# Mutating a minibinder against a YdhG-like protein

The target is a YdhG-like domain-containing protein from Bacilli, and the sequence may cover just one domain.

Target sequence: MTYQQKTLPTKVDPKEHIEALDVSKTKKEDGLKLLKIFTEETGEEPVMWGPSIIGYGIYEYTTTSGIEGVWPMTGFSIQKARFSLYLKFDKKISQQFLDRIGKYKAGVSCVYVNKLADIDEEVLREFIREGYQYMQSHFKTIDRL

The starting design is an 85-residue helical minibinder: QSPEQRRKNRKAIERLFEEFEELYLEASSFPDFEEEVKRRLKRVFPQLTDKMIDMIFLELVMTIRSGNPEVQEAFKDFVQELLDQ

Predicted complex (target, then binder):
Amino acid sequence: MTYQQKTLPTKVDPKEHIEALDVSKTKKEDGLKLLKIFTEETGEEPVMWGPSIIGYGIYEYTTTSGIEGVWPMTGFSIQKARFSLYLKFDKKISQQFLDRIGKYKAGVSCVYVNKLADIDEEVLREFIREGYQYMQSHFKTIDRL
Amino acid sequence: QSPEQRRKNRKAIERLFEEFEELYLEASSFPDFEEEVKRRLKRVFPQLTDKMIDMIFLELVMTIRSGNPEVQEAFKDFVQELLDQ
Repeated sequence: MTYQQKTLPTKVDPKEHIEALDVSKTKKEDGLKLLKIFTEETGEEPVMWGPSIIGYGIYEYTTTSGIEGVWPMTGFSIQKARFSLYLKFDKKISQQFLDRIGKYKAGVSCVYVNKLADIDEEVLREFIREGYQYMQSHFKTIDRL
Repeated sequence: QSPEQRRKNRKAIERLFEEFEELYLEASSFPDFEEEVKRRLKRVFPQLTDKMIDMIFLELVMTIRSGNPEVQEAFKDFVQELLDQ
């Protein structure tokens, strides 16, 4: 069986995606600010992955059984109640930023934030920059699909 | 697969997805998360091959990252389709 990944890059403009969301004006403003911050700190062009994920960079992941997939190195999604930031790249290193960032919840590879006012922007910028550099140093970068 | 077995499988997929969302918040590391997800898939659905389990894991991560209910349903449909083979 040949695996064909379901969530892949699209040509949808991430800014237009954010502007079209059925969410509050404040959440759209926060989303647009995240778009700017991630773009500036990664130096990459944002790309929509499927209907919801705004990703930066591309890397190849190979499972133990030899299945190959591609994921964005970092990014975010705008969810109904929160933002999901794909920033938890190494637990010990990430915790240093999380201890200073403000109000959040964390999963193994995501940081959840209700609104940008809950967190420190300069800490977020450092976190994105260090997370992206970590991903680039640990995974082979793909320029395009 | 009988209609009853497919309904049982769907309920198990729903329960597993909820468990994986919780595990995603609680696991110590991404490798620990991956190992536990695969172990539970094999235990609940022993007919899944290692390749099927790996495909499910790759889609699970993107599904959780998306937080999108329609993507979540598509993920559950995908797992159901693999079980139907």

The site spans the target's N-terminal stretch, strands bearing Trp49, Ile53, Trp71, Tyr86 and Tyr112, and the loop from Ala106 to Cys110. All structures and binding effects here come from computation rather than measurement. Each variant mutates the binder's working design, the best so far, and is compared with it.

## Leu82→Val

What happens to binding in the Leu82→Val variant?

Prediction: It likely stays put. Binder Leu82, in helix 4, only grazes target Met1, and the shorter valine makes no lasting contact. There seems little to lose here. The starting design remains the working design.

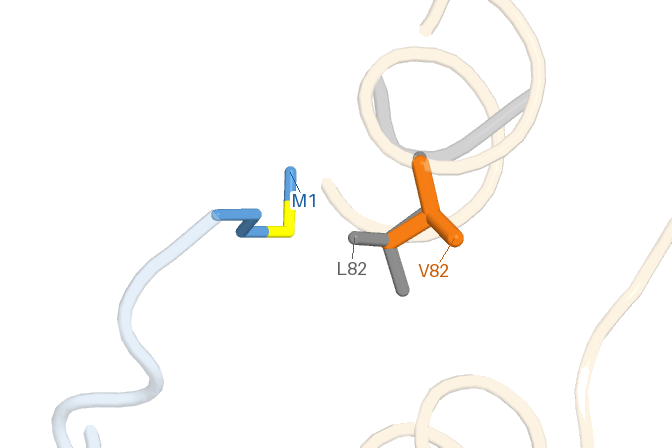
Leu82→Val beside target Met1, with the old side chain gray, the new one orange and target residues blue. Dashes in these pictures mark polar contacts in a single prediction; only those that persist from model to model count as bonds in the text.

## Leu25→Lys/Asp50→Glu

Is binding stronger or weaker with Leu25→Lys/Asp50→Glu?

Prediction: Neither; about equal. In helix 1, leucine's packing on target Tyr112 gives way to a lysine that brushes target Ala106 and Gly107. Either acid at binder position 50 hardly reaches target Ser65. Binder Arg65 gains a hydrogen bond to target Ser109, perhaps offsetting the lost packing. Neither mutation is kept.

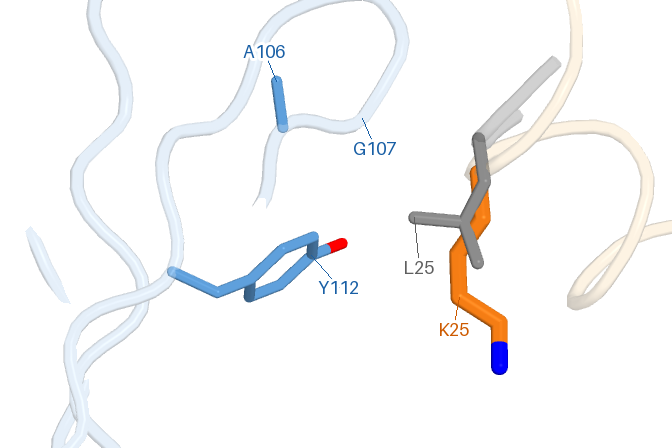
Leu25→Lys with target Ala106, Gly107 and Tyr112.

## Glu59→Trp/Ser66→Thr

Would Glu59→Trp/Ser66→Thr help or hurt the interaction?

Prediction: Hurt, badly. In the working design's helix 3, Glu59 packs against target Tyr3 and Lys6, hydrogen-bonding to Tyr3 and the Lys6 backbone, while binder Ser66 rests on target Ile53. Both replacements add bulk, but the variant cannot be placed reliably on the target, and neither can be singled out.

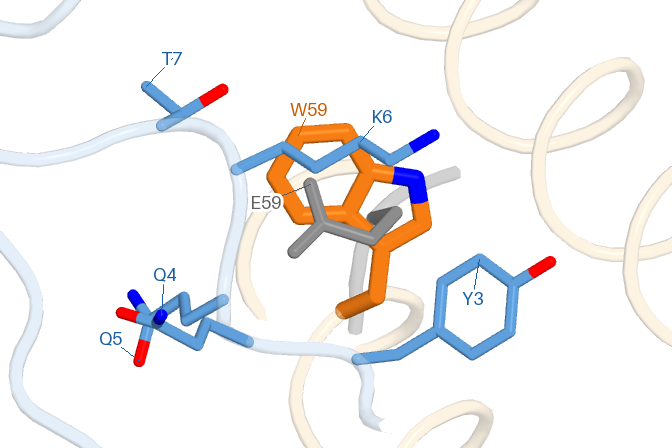
Glu59→Trp with target residues Tyr3 through Thr7.

## Glu59→Met

I'm considering ordering Glu59→Met. Does it bind better or worse than the working design?

Prediction: Much worse. Methionine has roughly glutamate's reach but lacks the carboxylate that can accept hydrogen bonds and complement target Lys6. A nonpolar tip may suit this spot poorly, though with no dependable model of the complex the cause is uncertain.

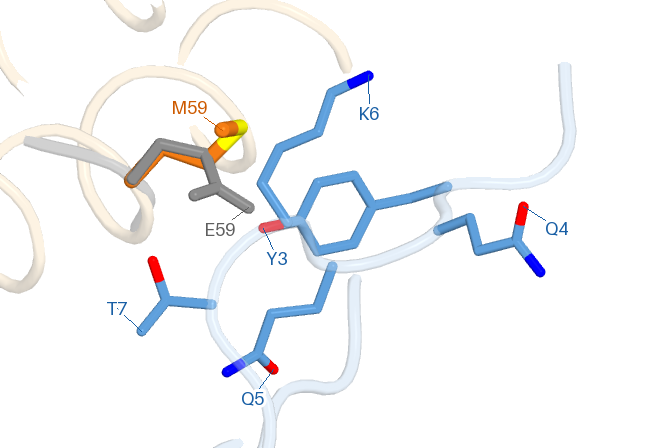
Glu59→Met laid onto the earlier design's pose, with target Tyr3 through Thr7.

## Leu25→Lys/Leu58→Tyr

I only have budget for variants that improve binding. Does Leu25→Lys/Leu58→Tyr qualify?

Prediction: It doesn't; binding falls sharply. Binder Leu58, in helix 3, nestles among target Tyr3, Tyr61, Thr63 and Trp71, and the variant finds no convincing placement. Leu25→Lys was tolerated in another pairing, so suspicion falls on the rigid tyrosine ring crowding this pocket, although that mutation is not tested alone.

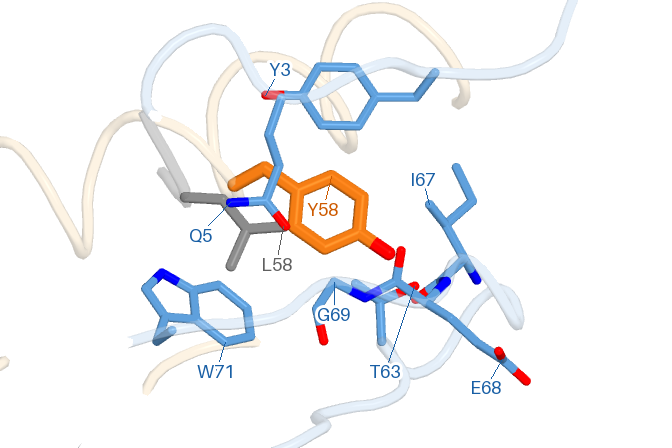
Leu58→Tyr with target residues including Tyr3, Thr63, Ile67 and Trp71.

## Met62→Arg

Is binding enhanced by Met62→Arg?

Prediction: No, greatly diminished. Binder Met62, in helix 3, fills a largely hydrophobic patch of target Thr7, Trp49, Ile53, Trp71 and Pro72. With arginine, no trustworthy complex emerges. Burying a charge among these residues probably costs too much.

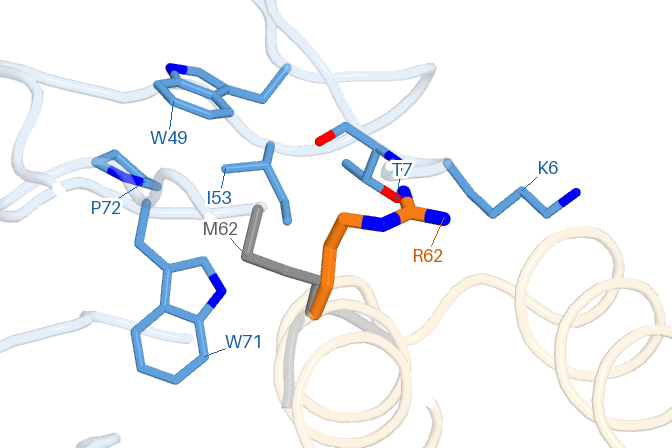
Met62→Arg laid onto the earlier design's pose, with target residues including Trp49, Ile53, Trp71 and Pro72.

## Leu58→Met/Arg65→Leu

What does Leu58→Met/Arg65→Leu do to binding?

Prediction: It likely goes up. Flexible methionine keeps leucine's packing partners and also reaches target Ile67. Further along helix 3, leucine gives up Arg65's hydrogen bonds to target Gln79 and Tyr86, keeps a backbone bond to Ser77, and packs on Tyr86 and Cys110.

Elsewhere, binder Tyr24 picks up target Tyr112 and binder Met52 picks up target Met1, while binder Met62 leaves target Ile53. Better hydrophobic fit is a plausible explanation, but the credit belongs to the pair. Both mutations enter the working design.

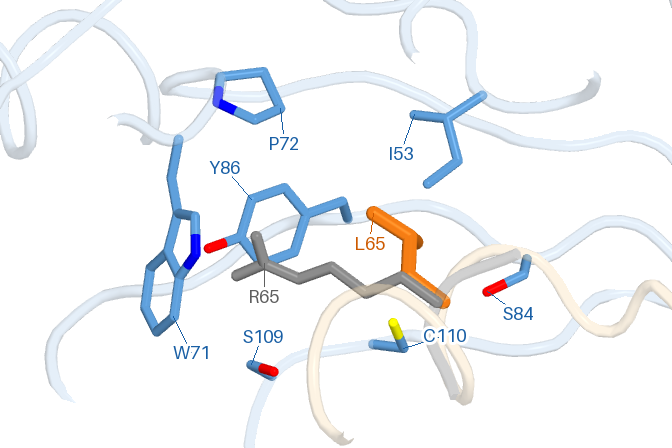
Arg65→Leu with target residues including Ile53, Ser84, Tyr86 and Cys110.

## Ser66→Phe

Pick the word for binding with Ser66→Phe: stronger or weaker?

Prediction: Far weaker. The binder's small Ser66 lies against target Ile53, and the phenylalanine variant has no reliable bound arrangement. A ring might seem a good partner for isoleucine, but there is probably no room for one.

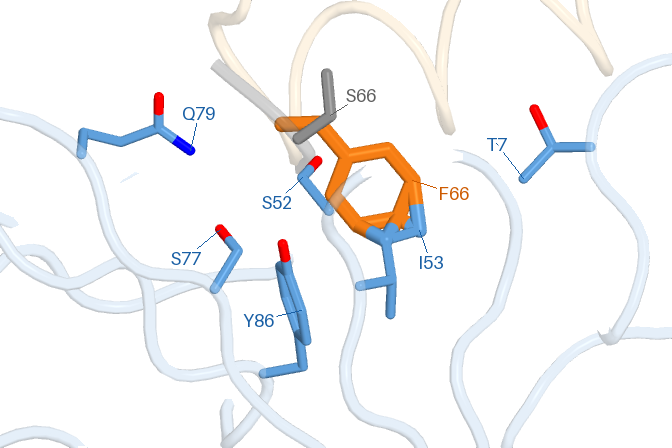
Ser66→Phe with target residues including Ser52, Ile53, Ser77 and Gln79.

## Tyr24→Phe/Phe30→Val

Does Tyr24→Phe/Phe30→Val help or hurt?

Prediction: It hurts. Binder Tyr24, in helix 1, hydrogen-bonds to target Ser109 and to the backbone of Ser109 and Cys110. Phenylalanine lacks the hydroxyl and loses these bonds along with some packing, though the backbone bond to target Val108 survives. In helix 2, valine still touches target Val108 but lets go of Ser109. Either loss could explain the decline.

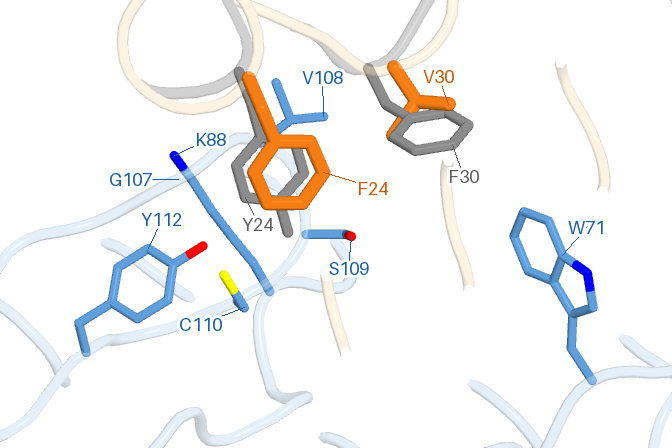
Tyr24→Phe/Phe30→Val with target Trp71, Gly107 through Cys110, and Tyr112.

## Leu65→Met/Ser66→Tyr

Should I expect better or worse binding if I order Leu65→Met/Ser66→Tyr?

Prediction: Much worse. Binder Leu65 normally packs on target Tyr86 and Cys110, and binder Ser66 on target Ile53, but this variant cannot be positioned with confidence. Tyrosine may crowd position 66 as phenylalanine appears to, leaving methionine's own effect unknown.

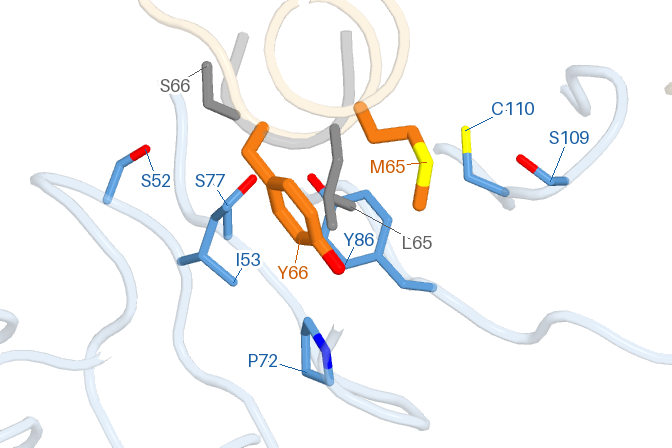
Leu65→Met/Ser66→Tyr with target residues including Ile53, Ser77, Tyr86 and Cys110.

## Leu25→Tyr/Phe30→Ser

Does Leu25→Tyr/Phe30→Ser earn a place in a budget reserved for improvements?

Prediction: It doesn't; binding drops steeply. Tyrosine keeps the contact with target Tyr112 and adds packing and a hydrogen bond with target Arg82. Serine, however, loses Phe30's hold on target Val108 and Ser109, and binder Tyr24 slips from target Gly107 and the Cys110 backbone. The missing ring may loosen the grip on this loop, though the two mutations are not separated.

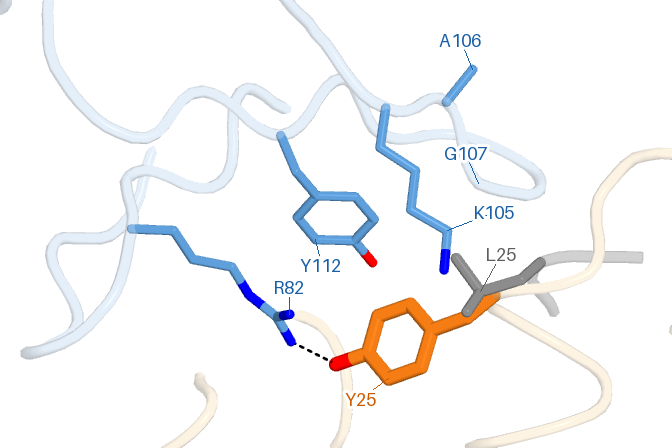
Leu25→Tyr with target residues including Arg82, Gly107 and Tyr112.

## Glu59→Asn/Glu81→Arg

Does Glu59→Asn/Glu81→Arg enhance binding?

Prediction: No, it diminishes it. The shorter asparagine keeps its contacts with target Lys6 but loses target Tyr3. In helix 4, arginine replaces a glutamate that grazed Lys6, bringing two positive charges close together. Binder Met52 and Met55 also leave target Met1. Repulsion and a looser hold on the target's N-terminus may both contribute.

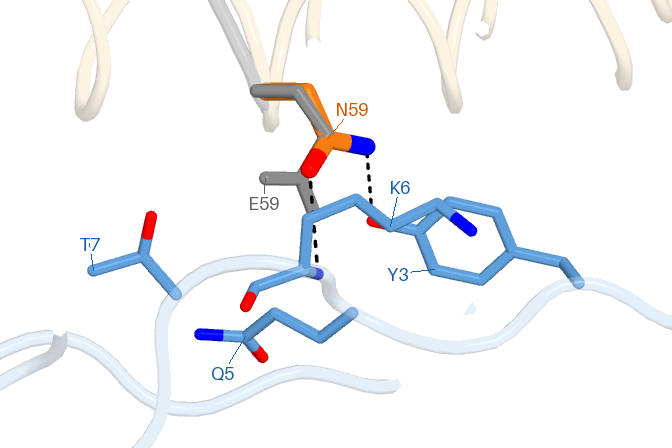
Glu59→Asn with target Tyr3, Gln5, Lys6 and Thr7.

## Tyr24→Glu

What happens to binding with Tyr24→Glu?

Prediction: It likely goes up. Glutamate gives up tyrosine's packing on target Ser109 and Cys110 but keeps its hydrogen bonds, adding others to target Tyr112 and the Val108 backbone. A carboxylate is well suited to a loop offering backbone NH groups and nearby hydroxyls, which probably explains the gain. Glu24 joins the working design.

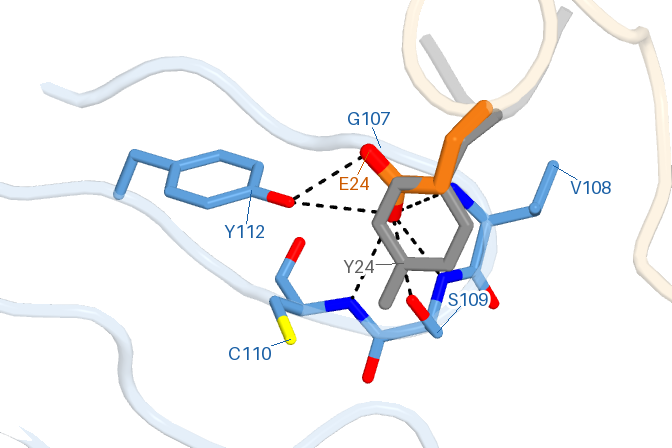
Tyr24→Glu with target Gly107 through Cys110, and Tyr112.

## Phe78→Pro

Stronger or weaker: how does Phe78→Pro bind?

Prediction: Much weaker. Binder Phe78 packs on target Tyr3 and Lys6, whereas proline reaches only Lys6, and binder Met55 loses target Met1. Besides removing an aromatic surface, proline lacks the backbone NH a helix relies on, so it may also distort helix 4.

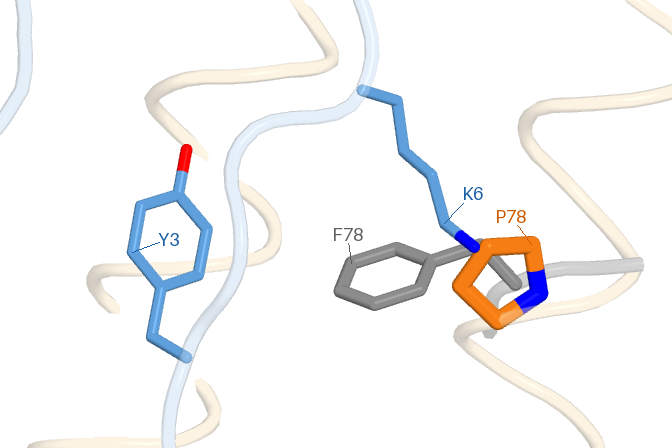
Phe78→Pro with target Tyr3 and Lys6.

## Glu59→Tyr/Glu81→Asp

Would Glu59→Tyr/Glu81→Asp help or hurt?

Prediction: Neither, really. Tyrosine packs on target Lys6 but loses Glu59's hydrogen bonds and its contact with target Gln5. Aspartate makes no lasting contact with the target. The contacts don't explain why this pair is tolerated when earlier changes at binder position 59 were not, but glutamate is evidently not indispensable in this setting. The working design stands.

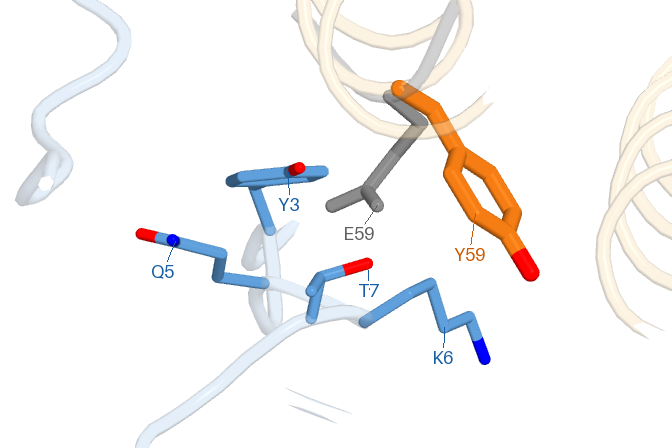
Glu59→Tyr with target Tyr3, Gln5, Lys6 and Thr7.

## Met62→Lys/Leu65→Phe

If I order Met62→Lys/Leu65→Phe, will it bind better or worse?

Prediction: Far worse, and no credible complex is obtained. Lysine would bring a charge to the patch around target Trp49 and Trp71, as arginine did. Phenylalanine might also overfill the space binder Leu65 occupies between target Ile53, Ser84, Tyr86 and Cys110. Their shares of the loss are unknown.

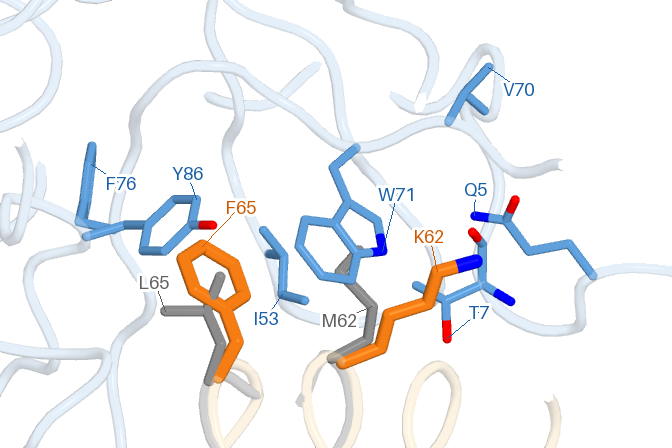
Met62→Lys/Leu65→Phe laid onto the earlier design's pose, with target residues including Ile53, Trp71 and Tyr86.

## Met52→Ala/Asn68→Glu

I can only pay for improvements. Does Met52→Ala/Asn68→Glu qualify?

Prediction: It doesn't; binding is flat. Alanine in helix 3 gives up Met52's contact with target Met1, and either residue at binder loop position 68 only skims target Ser52. Binder Met55 also leaves Met1, and binder Glu24 stops packing on target Tyr112. These contacts appear expendable, and neither mutation is kept.

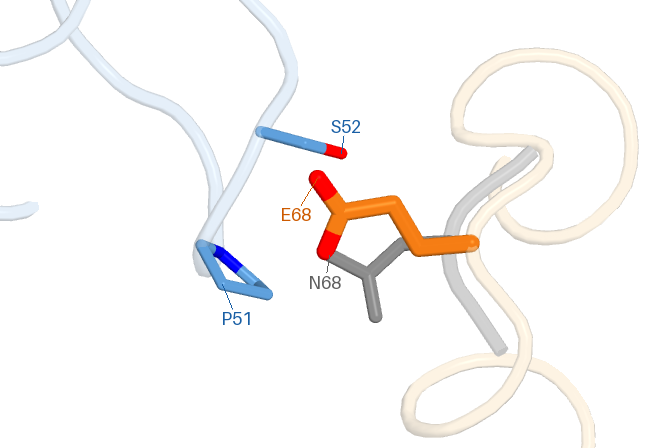
Asn68→Glu with target Pro51 and Ser52.

## Val61→Ile

Is binding enhanced by Val61→Ile?

Prediction: No, essentially unaltered. Both branched hydrophobic residues pack from helix 3 onto target Trp71, and isoleucine's extra carbon finds no new partner. Valine stays.

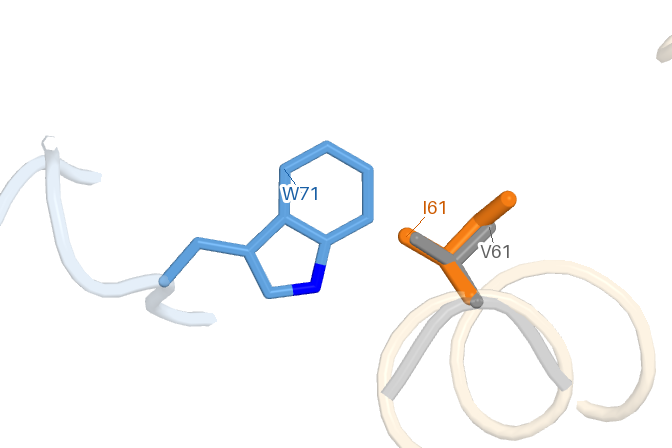
Val61→Ile with target Trp71.

## What this target wants from a binder

The best design carries Tyr24→Glu/Leu58→Met/Arg65→Leu. It is predicted to bind far better than the starting design, with a confidently modelled interface.

Final sequence: QSPEQRRKNRKAIERLFEEFEELELEASSFPDFEEEVKRRLKRVFPQLTDKMIDMIFMELVMTILSGNPEVQEAFKDFVQELLDQ

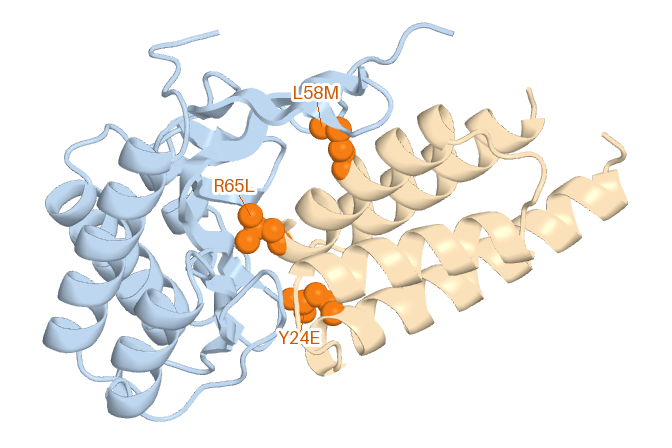
The whole final complex, with the target pale blue, the binder pale orange and side chains that differ from the start as orange spheres.

The predictions favor a hydrophobic face on binder helix 3, with Met58, valine or isoleucine at 61, Met62 and Leu65 covering the target surface around Trp49, Ile53, Trp71 and Tyr86. Met58 and Leu65 are supported only as a pair. Binder position 66 is best kept small.

At the target's Gly107 to Cys110 loop, the predictions favor a hydrogen-bond acceptor at binder position 24, with glutamate ahead of tyrosine. Keeping binder Phe30 also looks prudent, since both variants that shrink it do worse. Against target Tyr3 and Lys6, the modelled interface uses binder Phe78 and Glu59, although tyrosine at 59 passes alongside Asp81.

The computed results argue against a positive charge at binder position 62, a ring at 66, methionine at 59 and proline at 78. Evidence from paired mutations also cautions against tyrosine at 58 and arginine at 81. Peripheral binder positions 50, 52, 68 and 82 accept the changes tried but show no predicted gain.